User: The target is a bacterial stress-response A/B barrel domain-containing protein, with this sequence: MKSITVQIQPEKSPGIDLARLTELFTALAGRAELVQHHAFDSGTDGGADFNFTFGTRNAGELWRAIVDLIYQAPEHKTHMASASMAMCSGESGWYAYIQLFHRDPSVPVVSAPGI
The starting binder is a nanobody, with this sequence: QVQLQESGGGLVQAGGSLKLSCTASGLVSDIGVLGWFRQIARKKREFVASINLLGGSENYLDSVKGRFIISRDDAKNTLYLQMNSLKPEDTAVYYCAAKESASSRLSPEEFEYWGQGTQVTVSS

Predicted complex (target, then binder):
């Protein structure tokens, strides 16, 4: 089973609606065909971060749903571009982790982790 | 479950350098942060350095910034700590550690997986 984690650092994009995004991630976690388990947490060491982790057997479909619901939504798109990173776990170790999104556009990303 | 094993400790003169290695084995697919801690005799483990696998950010204990460099070799499943300009106060047992969450919380209680430690001794 793979996992997808989206991290949001809200201080990187003032005005980001974290409460609404948390509602959207929570609703996504309730889609049992896409999400087998989830864990949300946060930290403040070196700035605030909020982490939305989803265990999935359908990583490609889950990522497409996250993109459509959040990264493509007009009210969130610019904030996610400035404040977020996303990664899919690999099955072979941390060297096989797949960068799905990164706020630094020079960081290479891969668009289809489960396809 | 992740299994961690450190190597590369030893005795070095002040001003010298060492490079520590930490090789991971077992199921490593759910790790968000890799880090180094140290334990000076009779004290609590203290954070030294970390790398967040989600976005690549690094954090350092203030007293080691500019002297220690965390890095990784993904092909070898290995984490490194390059320790330069070593001082006697750097003498400690150094531990490799890993946590599943990608959060910025870096206290020892947040880390689930630990190596057995390697001794670094810096003589004056």
Where does it sit?

Reply: It lies across the target's strands around Q7, D41 and M87, reaching a loop at D45 and a helical turn at W94. CDR1, CDR2 and some framework residues gather around target W94 and Y97, while CDR3 runs along target D41 to D49. Numbering is sequential along each chain, not by an antibody scheme. All structures and binding changes here are computed predictions, not observations.

User: Each trial is compared with the baseline, the best design so far. What does S104N do in CDR3?

Reply: Predicted affinity stays about the same. Binder S104 packs against target D45 and hydrogen-bonds to D49 and the backbone of T44 and D45. Asparagine loses the packing and the side-chain bond to D49, but its backbone bonds to all these residues, which may be enough. The baseline keeps serine.

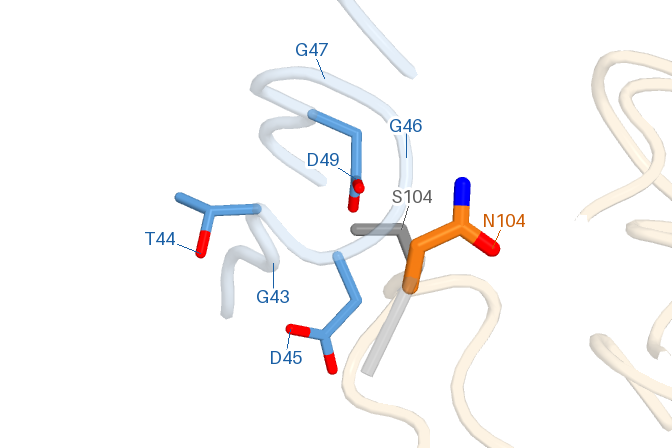
S104N near target T44, D45 and D49, with the old side chain gray, the new one orange and target residues blue. The close-ups each come from a single predicted structure, whose polar contacts are dashed; the text goes by what most predictions agree on, which may be fewer bonds.

User: And S104G?

Reply: Predicted affinity decreases sharply, so serine stays. The model cannot place this binder reliably, leaving no new contacts to compare. Glycine has no side chain and makes the backbone more flexible, which could unsettle this stretch of CDR3.

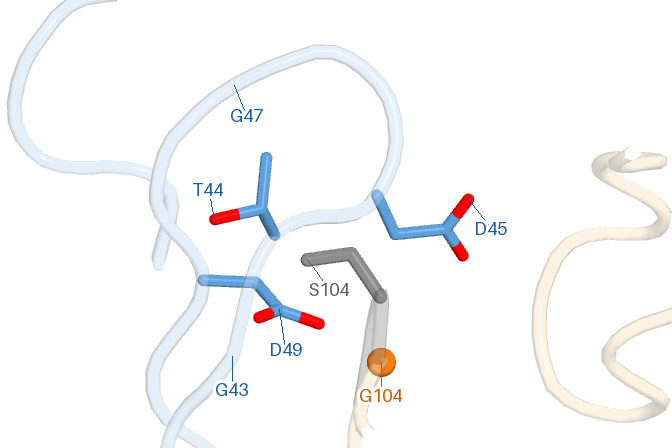
S104G near target T44, D45 and D49.

User: What about S101Y, also in CDR3?

Reply: It brings a large decrease in predicted affinity and is dropped. Binder S101 hydrogen-bonds to target D41, whereas tyrosine yields no trustworthy pose. Both have a hydroxyl, but tyrosine's sits beyond a bulky ring that may not fit here.

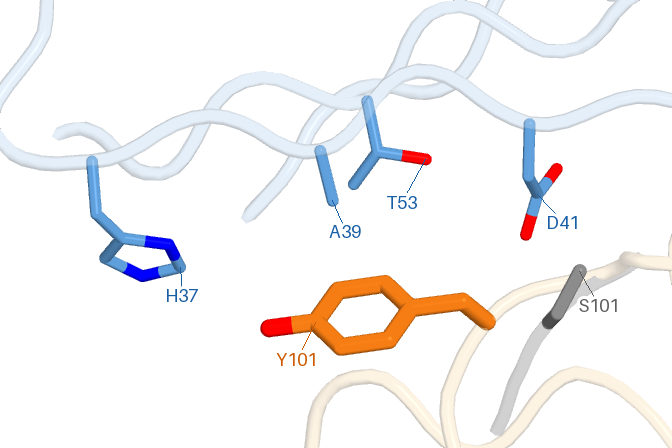
S101Y near target H37, A39 and D41.

User: How does S103N fare in the same loop?

Reply: Predicted affinity hardly moves. Binder S103 only grazes the target around D41 and N51, while the longer asparagine packs against D41 and hydrogen-bonds to it. Binder S29 meanwhile loses its backbone bond to target Y97, perhaps offsetting the gain. The baseline is unchanged.

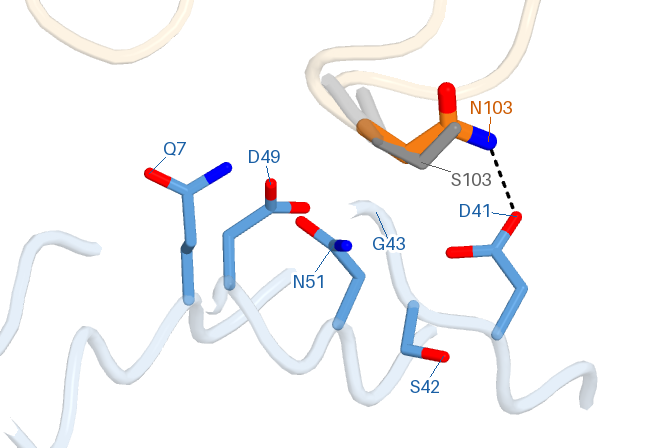
S103N near target D41, D49 and N51.

User: What happens with V28A in CDR1?

Reply: There is little change in predicted affinity. Binder V28 rests against target G93 and makes a backbone hydrogen bond to Y97. Alanine keeps no stable contact, and binder L53 slips off target W94, so these contacts seem dispensable in this design. Valine remains.

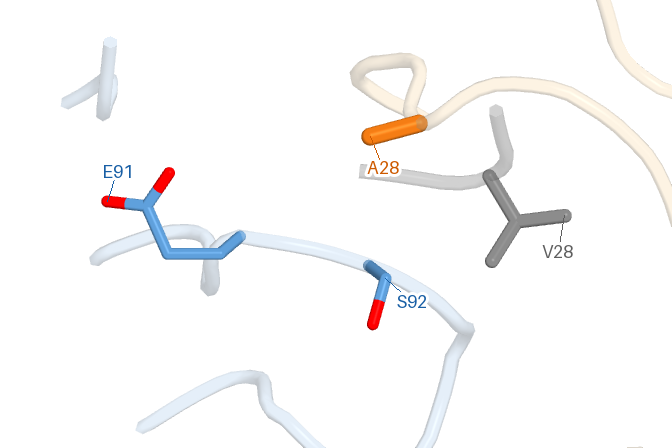
V28A near target E91 and S92, with the old binder overlaid on the new pose.

User: And D30L, further along CDR1?

Reply: Predicted affinity decreases steeply, and the substitution is discarded. Binder D30 makes a backbone hydrogen bond to target Y97, while leucine instead leans on target H37. Binder S29 also leaves Y97 for target M1 and S3, and binder L54 loses its bond to target Q99. Replacing a charged side chain with a hydrophobic one appears to shift the loop unfavorably.

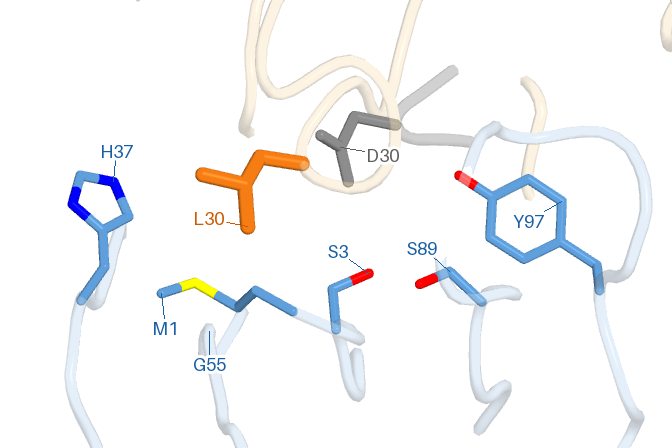
D30L near target S3, H37 and Y97.

User: What does G55R do in CDR2?

Reply: Predicted affinity increases, making this the new baseline. Binder G55 offers only a backbone hydrogen bond to target H102. Arginine keeps it, and also packs against and hydrogen-bonds to target Q7. Its long chain and polar tip suit a glutamine, which plausibly explains the gain. Elsewhere, binder N59 and N77 gain hydrogen bonds to target D45 and W94, respectively, though binder S29 loses its bond to target Y97.

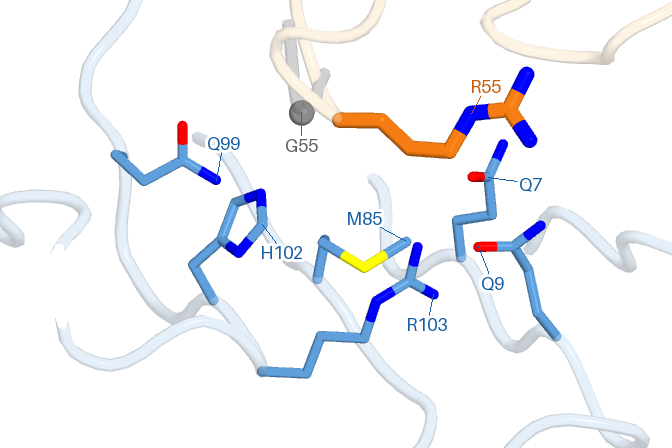
G55R near target Q7, Q9 and H102.

User: With R55 in place, what about S101R?

Reply: The result is a large decrease in predicted affinity. Arginine might seem a natural partner for the acidic target D41, but it merely packs there, losing serine's hydrogen bond and forming no salt bridge. Binder L54 also loses its bond to target Q99. As with tyrosine, the side chain is probably too large, and serine stays.

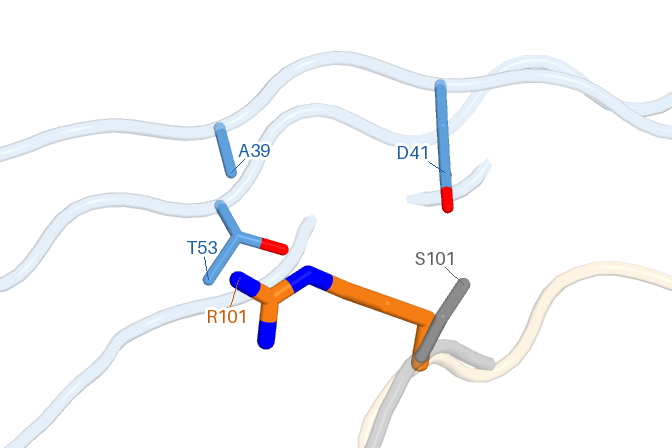
S101R near target A39, D41 and T53.

User: Does S29T in CDR1 make a difference?

Reply: Predicted affinity is essentially level. In this baseline, binder S29 only brushes target G90 and Y97, and threonine similarly skims G90 and E91. Its extra methyl group seems to find little to pack against, and it is not carried forward.

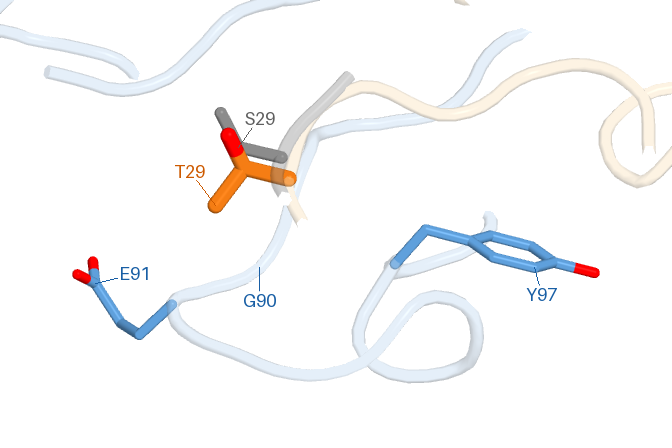
S29T near target G90, E91 and Y97.

User: How about L53F in CDR2?

Reply: Predicted affinity increases, and F53 joins R55 in the baseline. Leucine at this point packs only against target Y97, whereas phenylalanine reaches M87 and W94 as well. A broad, flat ring likely covers this aromatic, hydrophobic patch more fully. That apparently outweighs the loss of binder N77's hydrogen bond and L79's packing with target W94.

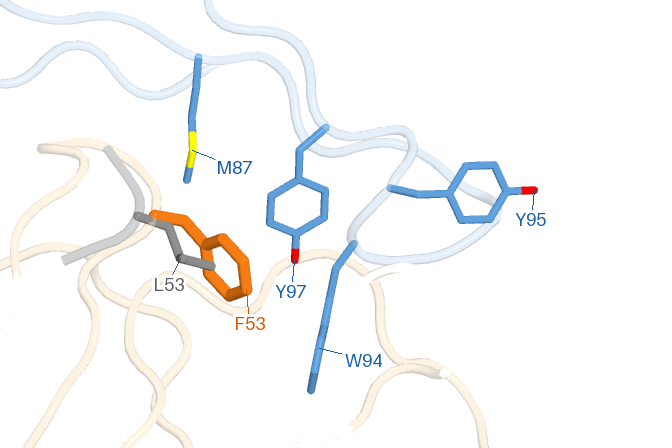
L53F near target M87, W94 and Y97.

User: What comes of L106I in CDR3?

Reply: Predicted affinity holds roughly steady. Leucine and isoleucine both make only glancing contact with target D45, so moving the side chain's branch point probably matters little. The baseline keeps leucine.

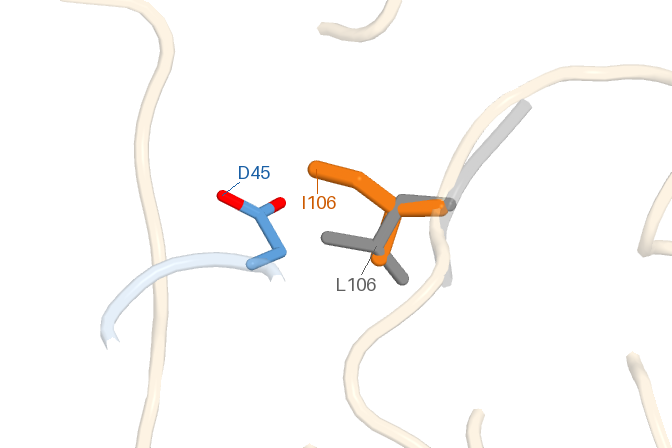
L106I near target D45.

User: And A102Y in that loop?

Reply: This substitution increases predicted affinity and enters the baseline. Binder A102 makes only a backbone hydrogen bond to target Q7. Tyrosine preserves it and packs against target T5 and M87, plausibly filling space that alanine leaves empty. Binder F53 gives up its own contact with M87, while binder I31 gains packing on target W94 and binder S29 bonds to the backbone of target G90.

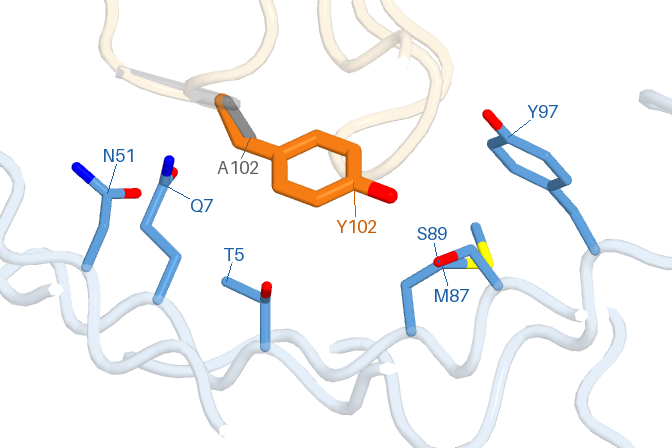
A102Y near target T5, Q7 and M87.

User: What does Y102L do from there?

Reply: Predicted affinity decreases greatly, so tyrosine stays. Leucine still packs against target T5 and M87 and keeps the backbone bond to Q7, so the local contacts do not explain the drop. The differences lie in CDR1, where binder V28 and I31 lose contacts with target W94, and binder S29 loses its bond to target G90. Tyrosine's shape may indirectly help seat that loop.

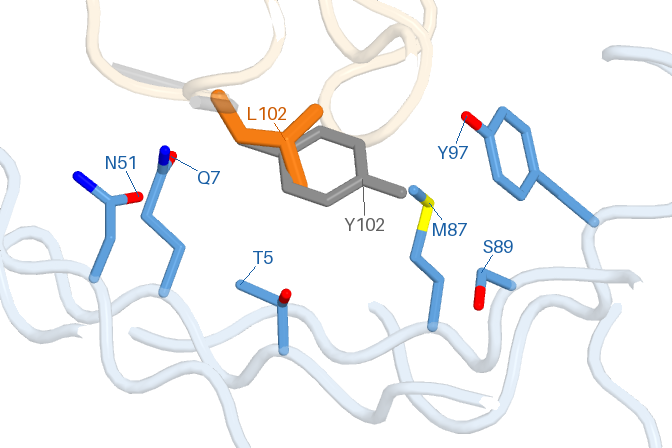
Y102L near target T5, Q7 and M87.

User: What about S104G on the current baseline?

Reply: Predicted affinity decreases, though less severely than before. Glycine retains the backbone bond to target D49 but loses serine's side-chain bond to it and the contacts with T44 and D45. Since asparagine keeps backbone bonds to T44 and D45 and is tolerated, holding that stretch may matter more than the hydroxyl itself. Serine is retained.

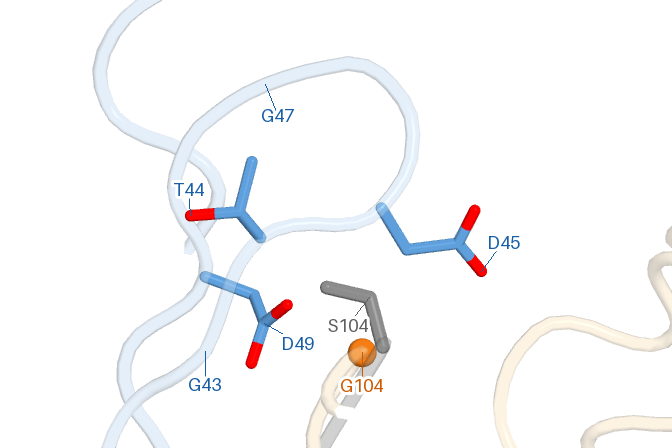
S104G near target T44, D45 and D49.

User: How does Y102P compare?

Reply: It decreases predicted affinity and is set aside. Proline keeps the backbone bond to target Q7 and the packing on T5, but no longer reaches M87. Binder V28 and I31 also lose contacts with target W94. Proline's compact, rigid ring seems a poor stand-in for tyrosine's extended one.

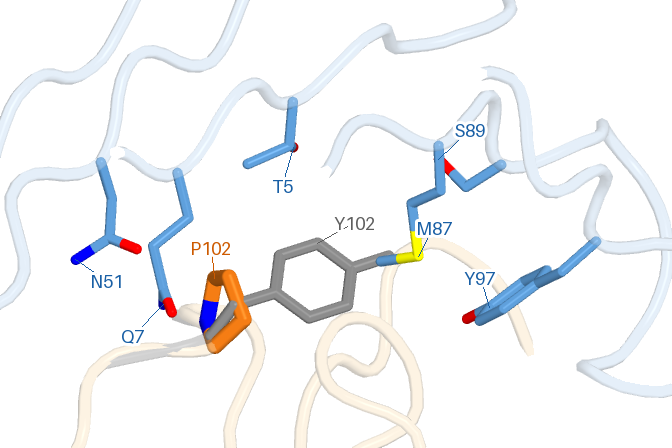
Y102P near target T5, Q7 and M87.

User: What is the effect of L54F in CDR2?

Reply: A large decrease in predicted affinity follows, and leucine stays. Binder L54 nestles against target T5, Q7, M85 and M87, with a backbone hydrogen bond to Q99. Phenylalanine keeps that packing and adds target A86, but loses the Q99 bond. Binder V28 and S29 also lose bonds to target W94, Y97 and G90. The larger ring may push the binder out of position.

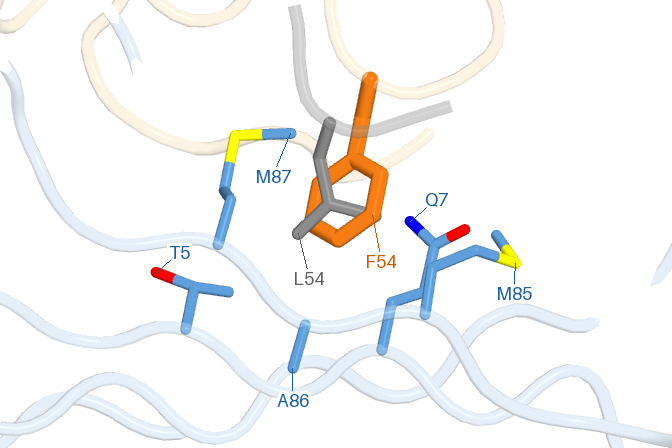
L54F near target T5, Q7, M85 and M87.

User: And Y102N?

Reply: Predicted affinity decreases, so the baseline keeps tyrosine. Asparagine maintains the backbone bond to target Q7 but loses the packing on T5 and M87, with no contact changes elsewhere. A small polar amide probably covers that surface poorly. Packing alone cannot be the whole explanation, however, because leucine retains it and fares worse.

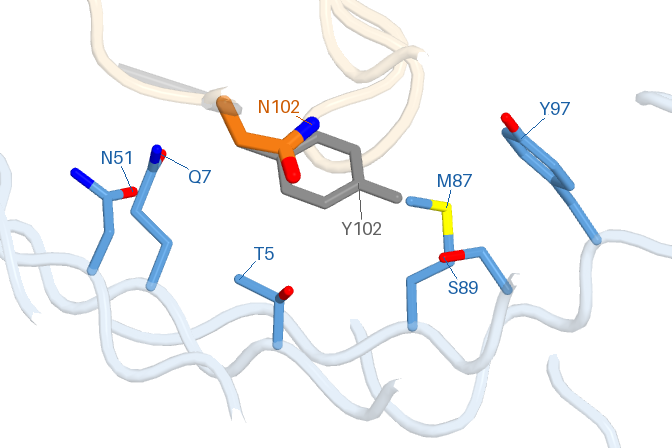
Y102N near target T5, Q7 and M87.

User: Which design is best overall?

Reply: The one carrying L53F, G55R and A102Y, whose predicted affinity is far higher than the starting binder's. Its interface is modelled with confidence and also shows a salt bridge between binder R55 and target D49. Its sequence is: QVQLQESGGGLVQAGGSLKLSCTASGLVSDIGVLGWFRQIARKKREFVASINFLRGSENYLDSVKGRFIISRDDAKNTLYLQMNSLKPEDTAVYYCAAKESYSSRLSPEEFEYWGQGTQVTVSS

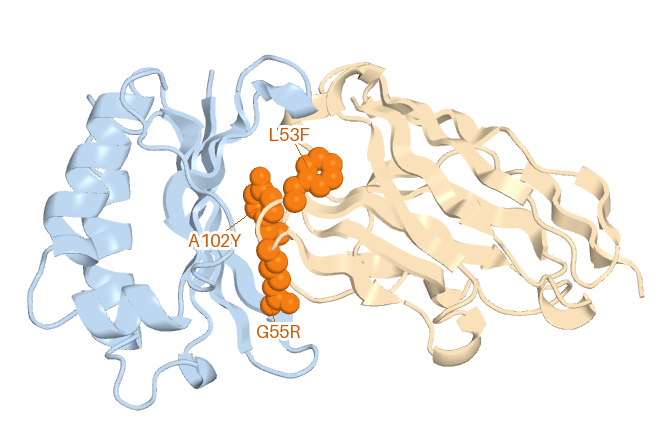
The final complex, with the target pale blue, the binder pale orange and the side chains changed by L53F, G55R and A102Y as orange spheres.

User: What does this target want from a binder?

Reply: The predictions favor aromatic rings at binder position 53, against target W94 and Y97, and at 102, against target T5 and M87, where tyrosine is the best residue tried. They favor leucine at binder 54, with its backbone bonded to target Q99, and arginine at 55, reaching target Q7 and D49. Along the target's acidic stretch, they favor small polar side chains: serine at binder 101 for target D41, and serine or asparagine at binder 104 for target T44, D45 and D49.

They disfavor bulky residues at binder 101, glycine at 104, phenylalanine at 54, leucine in place of D30, and leucine, proline or asparagine in place of Y102. The modest substitutions tried at binder 28, 29, 103 and 106 make little difference. Added contacts seem to help most when they leave the surrounding hydrogen bonds and loop placement largely intact.